# Antibody changes against barley lipid-transfer protein 1

A histidine sits on a loop of barley non-specific lipid-transfer protein 1, beside a helical surface of mixed hydrophobic and charged residues. This site is the target of an antibody Fv. All structures and binding effects here are computed, not measured.

Target: LNCGQVDSKMKPCLTYVQGGPGPSGECCNGVRDLHNQAQSSGDRQTVCNCLKGIARGIHNLNLNNAASIPSKCNVNVPYTISPDIDCSRIY

Starting design: VH: QVQLVQSGAEVKKPGASVKVSCKASGYDFRYRVMHWVRQAPGQGLEWMGYIIIHFDDANYHQNFKDRVTMTRDTSISTAYMELSRLRSDDTAVYYCARMQLAEKYQSGLDPWGQGTTVTVSS VL: DIVMSQSPSSLSASVGDRVTITCKSSQSIYNSNYGRNDLAWYQQKPGKSPKLLIYWASSRQSGVPDRFSGSGSGTDFTLTISSLQPEDFATYYCQQDYRLTTFGQGTKLEIK

Co-folded model of the target and the binder:
Amino acid sequence: LNCGQVDSKMKPCLTYVQGGPGPSGECCNGVRDLHNQAQSSGDRQTVCNCLKGIARGIHNLNLNNAASIPSKCNVNVPYTISPDIDCSRIY
Amino acid sequence: QVQLVQSGAEVKKPGASVKVSCKASGYDFRYRVMHWVRQAPGQGLEWMGYIIIHFDDANYHQNFKDRVTMTRDTSISTAYMELSRLRSDDTAVYYCARMQLAEKYQSGLDPWGQGTTVTVSS
Amino acid sequence: DIVMSQSPSSLSASVGDRVTITCKSSQSIYNSNYGRNDLAWYQQKPGKSPKLLIYWASSRQSGVPDRFSGSGSGTDFTLTISSLQPEDFATYYCQQDYRLTTFGQGTKLEIK
């Protein structure tokens, strides 16, 4: 896994994390695919750091919408998706 | 050192297109928004649009929406702005400018490219 | 578009003067999601690219002299130069990035 792959999976979430309606089914499929593909602790830490980068790279990120994606998509993500994720505790 | 280096000056006839490049160095190009801003001779700054680099997703000012395309190539850390159906009032200096990361949020444009002069004349 | 109106359009001043430039937005640019005003100030000298001075209305960019300060909230913003230096003669722009982006029309500061 690399951040280019994470970016591609998360692109459908853009409208939602900018404050629009959602998350869409494509957004939820993307986060679920990443969760399922991250089979090692190294993969999970990579995904975490990529998600932090995505959040920092979006103009006018809606913080509440970004944080809500895991629960609204029913995906167990053990951190809050935000520009400030602490990825050092992911294993 | 963070730098944005733009392509050289262009002279075009009305009706043509121009594509300006902006090569970035010294930072993680993927996760910063890039703006394009132009300035006609003796005039103020006019915002044209921005692109979210990692999503290849552009947002254009209404005045340019039908004529501008903003793209990028992350493999060479380069952003592009293409303006079509040029007319004489498109004569301007065209700038790329990166949104800086202030603490953990993007705010403010720093740095700017050196500018690309585009002259449209018959 | 959120309209950004600068005042004055131009002014003349002497080295050592205190100068203020105002910028007014057509609607509030306070971003409650971050607790910040989405307002920046830029300096541009002839033939040069703009240079960021202030972001979030009052935060000074690294390398900008402390004689430059920004203030204001909501719709009314001010850039102040406390003791004008010869290198400060330039055009100044405010910019909102609350909804897309808009620049003010600029304020030209000339030597008297």

Numbering is sequential along each chain. Each mutant is built on and compared with the working design, the best so far.

## Heavy-chain H54F

Heavy-chain H54 touches target D7, I54 and G57, hydrogen-bonding to the I54 backbone. The change is predicted to be harmless, but is not kept. Phenylalanine loses that bond and reaches target I58, perhaps an even trade.

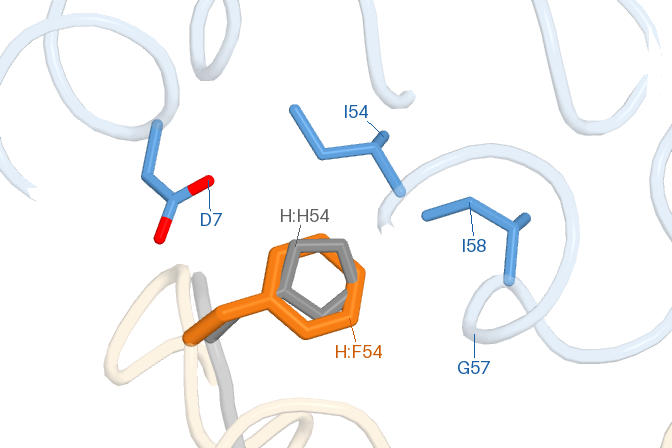
Heavy-chain H54F (old side chain gray, new orange) beside target D7, I54, G57 and I58 (blue). Only one of the repeated predictions is pictured each time, with dashes for its possible hydrogen bonds; the text follows the consensus of the predictions, so the two can differ.

## Heavy-chain V33P+H54F

The same change is paired with one at heavy-chain V33, which rests against target H59. The calculation is indifferent, and the working design stays. Proline only grazes target G57, and packing lost around target H59 may offset small gains elsewhere.

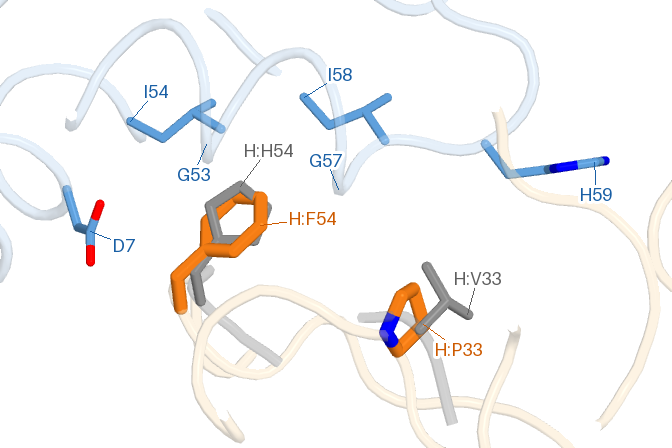
Heavy-chain V33P+H54F near target D7, I54, G57, I58 and H59.

## Heavy-chain R30Y+F55Q, light-chain Y34V

Heavy-chain R30 brushes target G4 and D7, while heavy-chain F55 nestles among target D7, M10, K11, L14, I54 and I58. Light-chain Y34 contacts target L61 and L63. The predicted loss is large. No reliable placement emerges; removing two interface rings is a plausible cause.

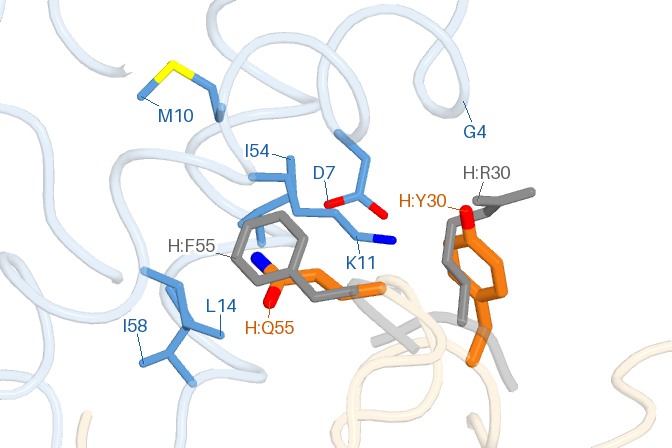
Heavy-chain R30Y+F55Q with target G4, D7, M10, K11 and L14.

## Heavy-chain I52V+H54Y, light-chain N33L

Heavy-chain I52 touches target L14, heavy-chain H54 bonds to the target I54 backbone, and light-chain N33 bonds to that of target L61. The modelled interface deteriorates sharply. The pose is too uncertain to read, and no single change can be blamed.

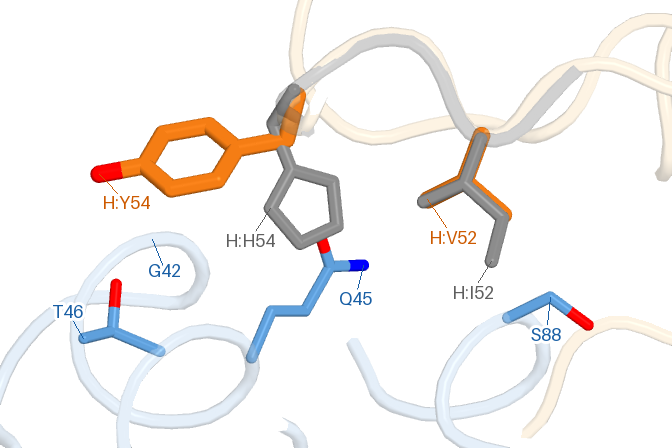
Heavy-chain I52V+H54Y, old binder overlaid on the new pose, with target G42, Q45, T46 and S88.

## Heavy-chain Y31F+I52H, light-chain L100N

Heavy-chain Y31 hydrogen-bonds to target D7, heavy-chain I52 meets target L14, and light-chain L100 skims target H59. Predicted binding holds level, and nothing is kept. Heavy-chain F31 gives up target D7, but heavy-chain H54 bonds to it instead and heavy-chain H52 bonds to the target H59 backbone, possibly compensating.

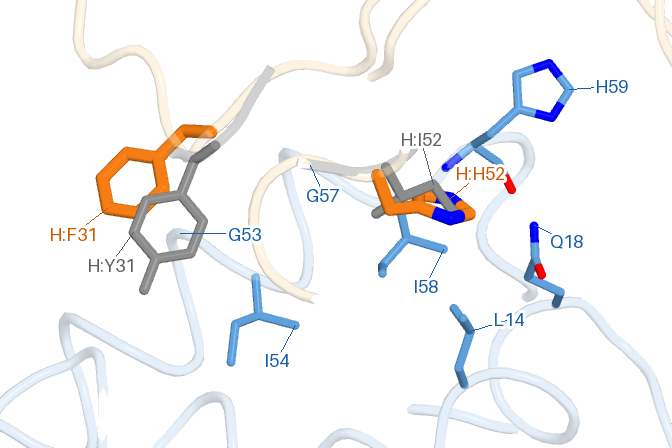
Heavy-chain Y31F+I52H near target L14, G53, I58 and H59.

## Light-chain Y34F

Light-chain Y34 leans on target L63 and hydrogen-bonds to the target L61 backbone. Removing its hydroxyl is predicted to be harmful. The ring still packs, but this bond and two backbone bonds elsewhere disappear, suggesting that the loop needs polar partners.

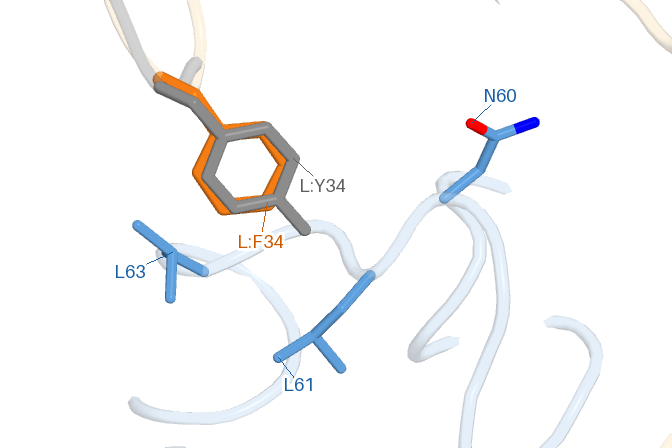
Light-chain Y34F beside target N60, L61 and L63.

## Heavy-chain D57M

Heavy-chain D57 lies against target L14. Methionine is disfavored by the calculation. It keeps that contact and adds target K11, so the contacts do not explain the result.

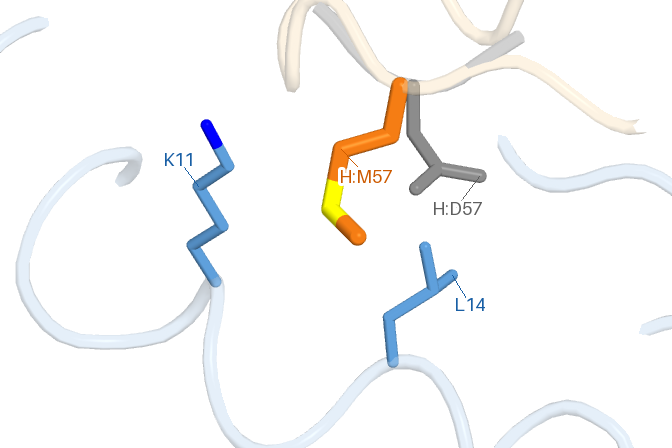
Heavy-chain D57M with target K11 and L14.

## Heavy-chain F55E+L101E

Heavy-chain F55 covers the hydrophobic patch around target M10 and L14, and heavy-chain L101 touches target R56. The modelled interaction gets weaker. The antibody relocates, its glutamates meeting target Q45, T46, N49 and Y91. Burying new charges at the original site is probably costly.

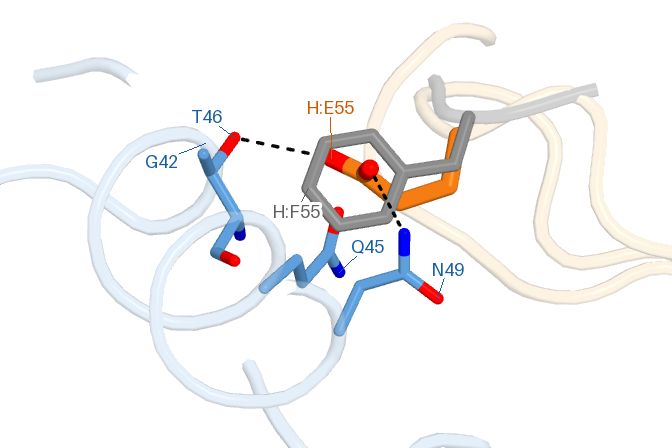
Heavy-chain F55E, old binder overlaid on the new pose, with target G42, Q45, T46 and N49.

## Heavy-chain H54F+D57T+K104D

Heavy-chain H54 and D57 touch the target helices, while heavy-chain K104 forms a salt bridge with target D84. There is no predicted gain or loss, so the working design stands. Heavy-chain F54 reaches target I58, and the threonine retains target L14. The aspartate pairs with target R56, so one salt bridge may substitute for another.

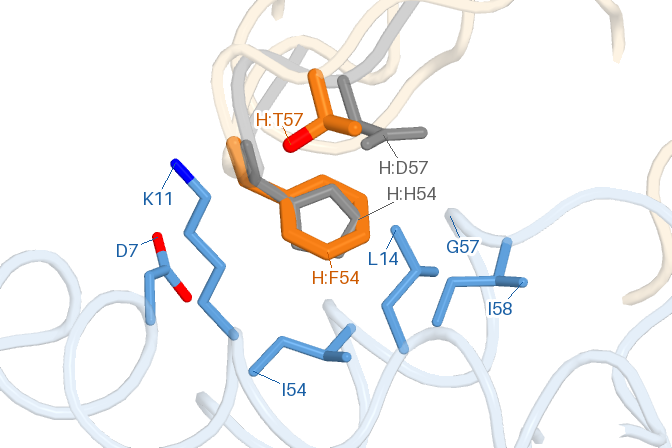
Heavy-chain H54F+D57T near target D7, L14, I54, G57 and I58.

## Heavy-chain H54F, light-chain N33Q

Heavy-chain H54 bonds to the target I54 backbone; light-chain N33 bonds to that of target L61 and touches L63. The modelled interface improves, and both changes enter the working design. Light-chain Q33 bonds to the backbones of both target L61 and L63 and contacts N62. Since heavy-chain H54F alone is neutral, glutamine's extra reach likely makes the difference.

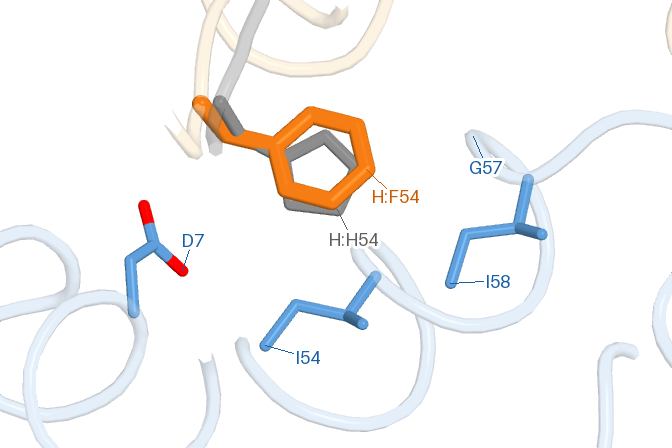
Heavy-chain H54F with target D7, I54, G57 and I58.

## Heavy-chain V33P+K104P, light-chain S59N

Heavy-chain V33 now only grazes target G57, heavy-chain K104 contacts target R56 and D84, and light-chain S59 has no stable target partner. The combination is favored by the calculation and carried forward. Heavy-chain P33 settles against target G57, heavy-chain P104 meets target P83 and D84, and heavy-chain E103 gains a salt bridge with target R56. Light-chain N59 stays off the interface. The prolines may stiffen their loops in a suitable shape, though no change is isolated.

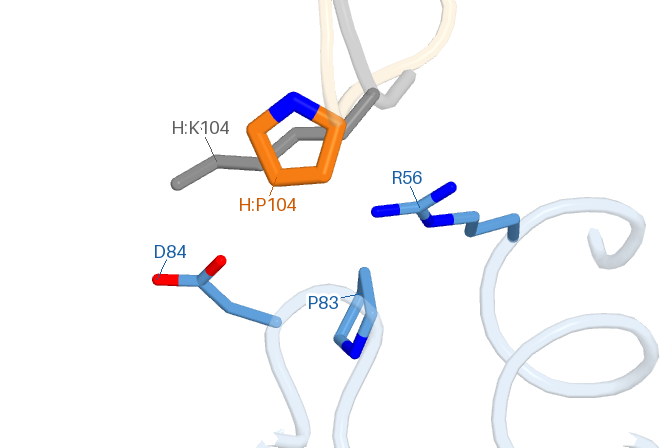
Heavy-chain K104P beside target R56, P83 and D84.

## Heavy-chain Y31K, light-chain N31S

Heavy-chain Y31 lies across target C3, D7, G53 and I54, bonding to D7; light-chain N31 bonds to target N60. The modelled interaction gets much weaker. Lysine makes only glancing contact and serine none that lasts, so lost ring packing and lost hydrogen bonds may both contribute.

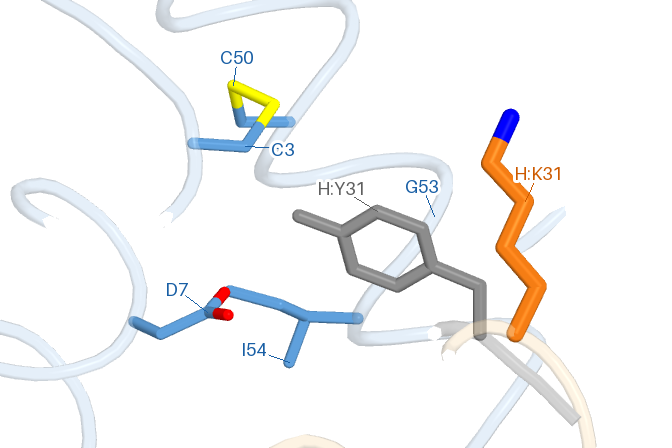
Heavy-chain Y31K with target C3, D7, C50, G53 and I54.

## Heavy-chain Q106N

Heavy-chain Q106 hydrogen-bonds to target H59 and the target R56 backbone. Shortening it brings a slight predicted gain, and the change is kept. Asparagine retains the backbone bond and rests against target H59, while heavy-chain R32 gains its own bond to the target R56 backbone. The smaller amide may let its neighbours approach.

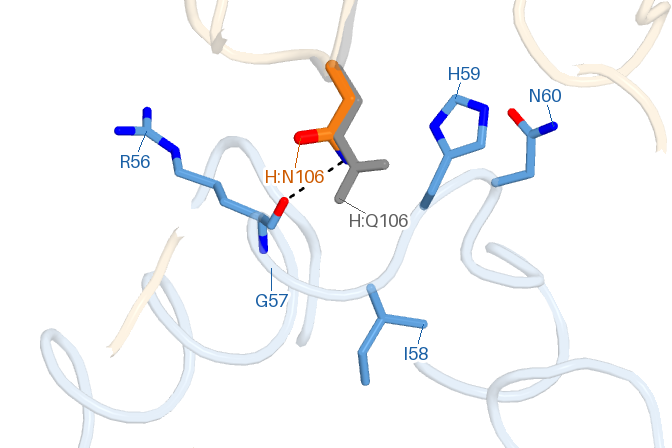
Heavy-chain Q106N near target R56, G57, I58, H59 and N60.

## Heavy-chain F55G+M99L

Heavy-chain F55 contacts target D7, M10, K11, L14 and I54, and heavy-chain M99 touches target H59. The pair is predicted to be harmful. Leucine preserves the histidine contact, whereas glycine scarcely reaches target K11 and L14. The missing ring is the likelier cause, although it is not tested alone.

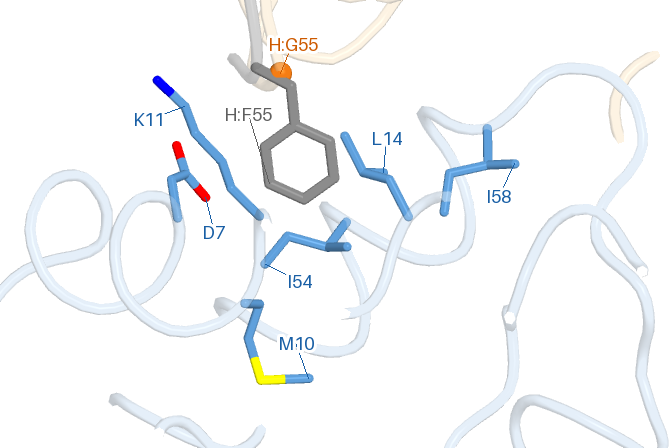
Heavy-chain F55G with target D7, M10, K11, L14, I54 and I58.

## Heavy-chain E103G

Heavy-chain E103 holds a salt bridge with target R56. Glycine is predicted to be harmless, though it is not adopted. It makes no lasting target contact, which suggests that the bridge contributes little, as is common for solvent-exposed ion pairs.

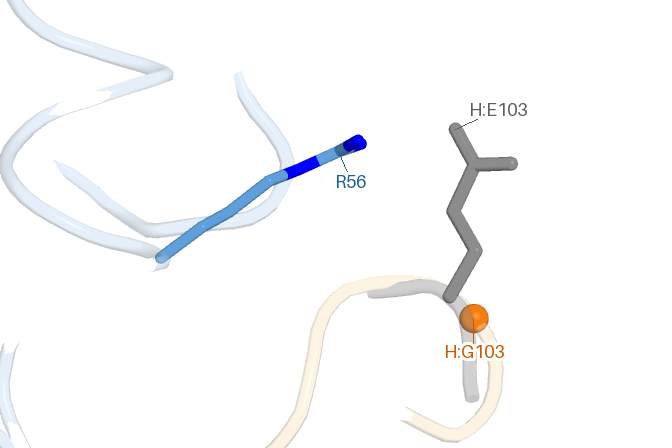
Heavy-chain E103G beside target R56.

## Heavy-chain F54Q

Heavy-chain F54 sits against target D7, I54, G57 and I58. With glutamine, the modelled interface deteriorates. A bond to the target G53 backbone replaces that packing, and heavy-chain R30 and Y31 lose their polar links to target D7. One new bond apparently cannot repay these losses.

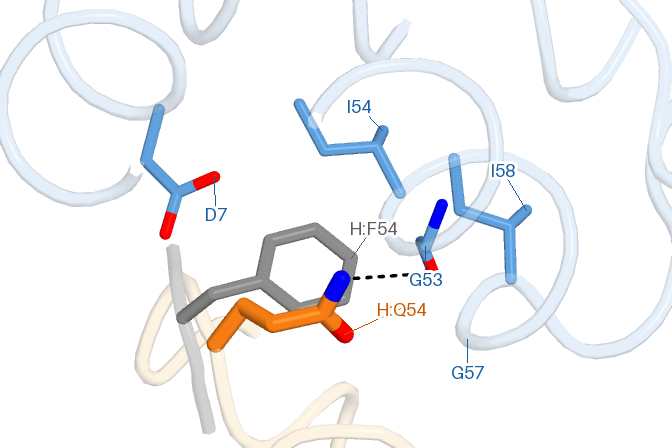
Heavy-chain F54Q near target D7, G53, I54, G57 and I58.

## The resulting design

The best design carries heavy-chain V33P+H54F+K104P+Q106N and light-chain N33Q+S59N. It shows a large predicted gain over the start, with a confidently modelled interface.

Final design: VH: QVQLVQSGAEVKKPGASVKVSCKASGYDFRYRPMHWVRQAPGQGLEWMGYIIIFFDDANYHQNFKDRVTMTRDTSISTAYMELSRLRSDDTAVYYCARMQLAEPYNSGLDPWGQGTTVTVSS VL: DIVMSQSPSSLSASVGDRVTITCKSSQSIYNSQYGRNDLAWYQQKPGKSPKLLIYWASNRQSGVPDRFSGSGSGTDFTLTISSLQPEDFATYYCQQDYRLTTFGQGTKLEIK

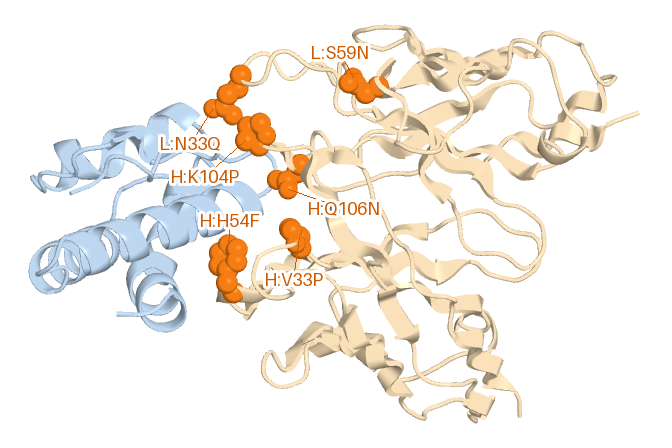
The final complex, target pale blue and binder pale orange, with side chains that differ from the start as orange spheres.

## What this target wants

On the target helices, the predictions favor rings: heavy-chain F55 over target M10, L14 and I54, heavy-chain Y31 beside target D7, and phenylalanine or histidine at heavy-chain 54.

Along the target loop and its flanks, they favor hydrogen-bonding side chains of suitable length. Light-chain Q33 and Y34 engage the backbone around target L61, and heavy-chain N106 bonds to that of target R56 while touching H59. Prolines at heavy-chain 33 and 104 are favored as part of a combination, while the salt bridges from heavy-chain 103 and 104 appear dispensable.

The predictions argue against removing the light-chain Y34 hydroxyl, and against glutamine at heavy-chain 54 or methionine at heavy-chain 57. Every mutant lacking the ring at heavy-chain 31 or 55 is also disfavored, though each carries other changes too.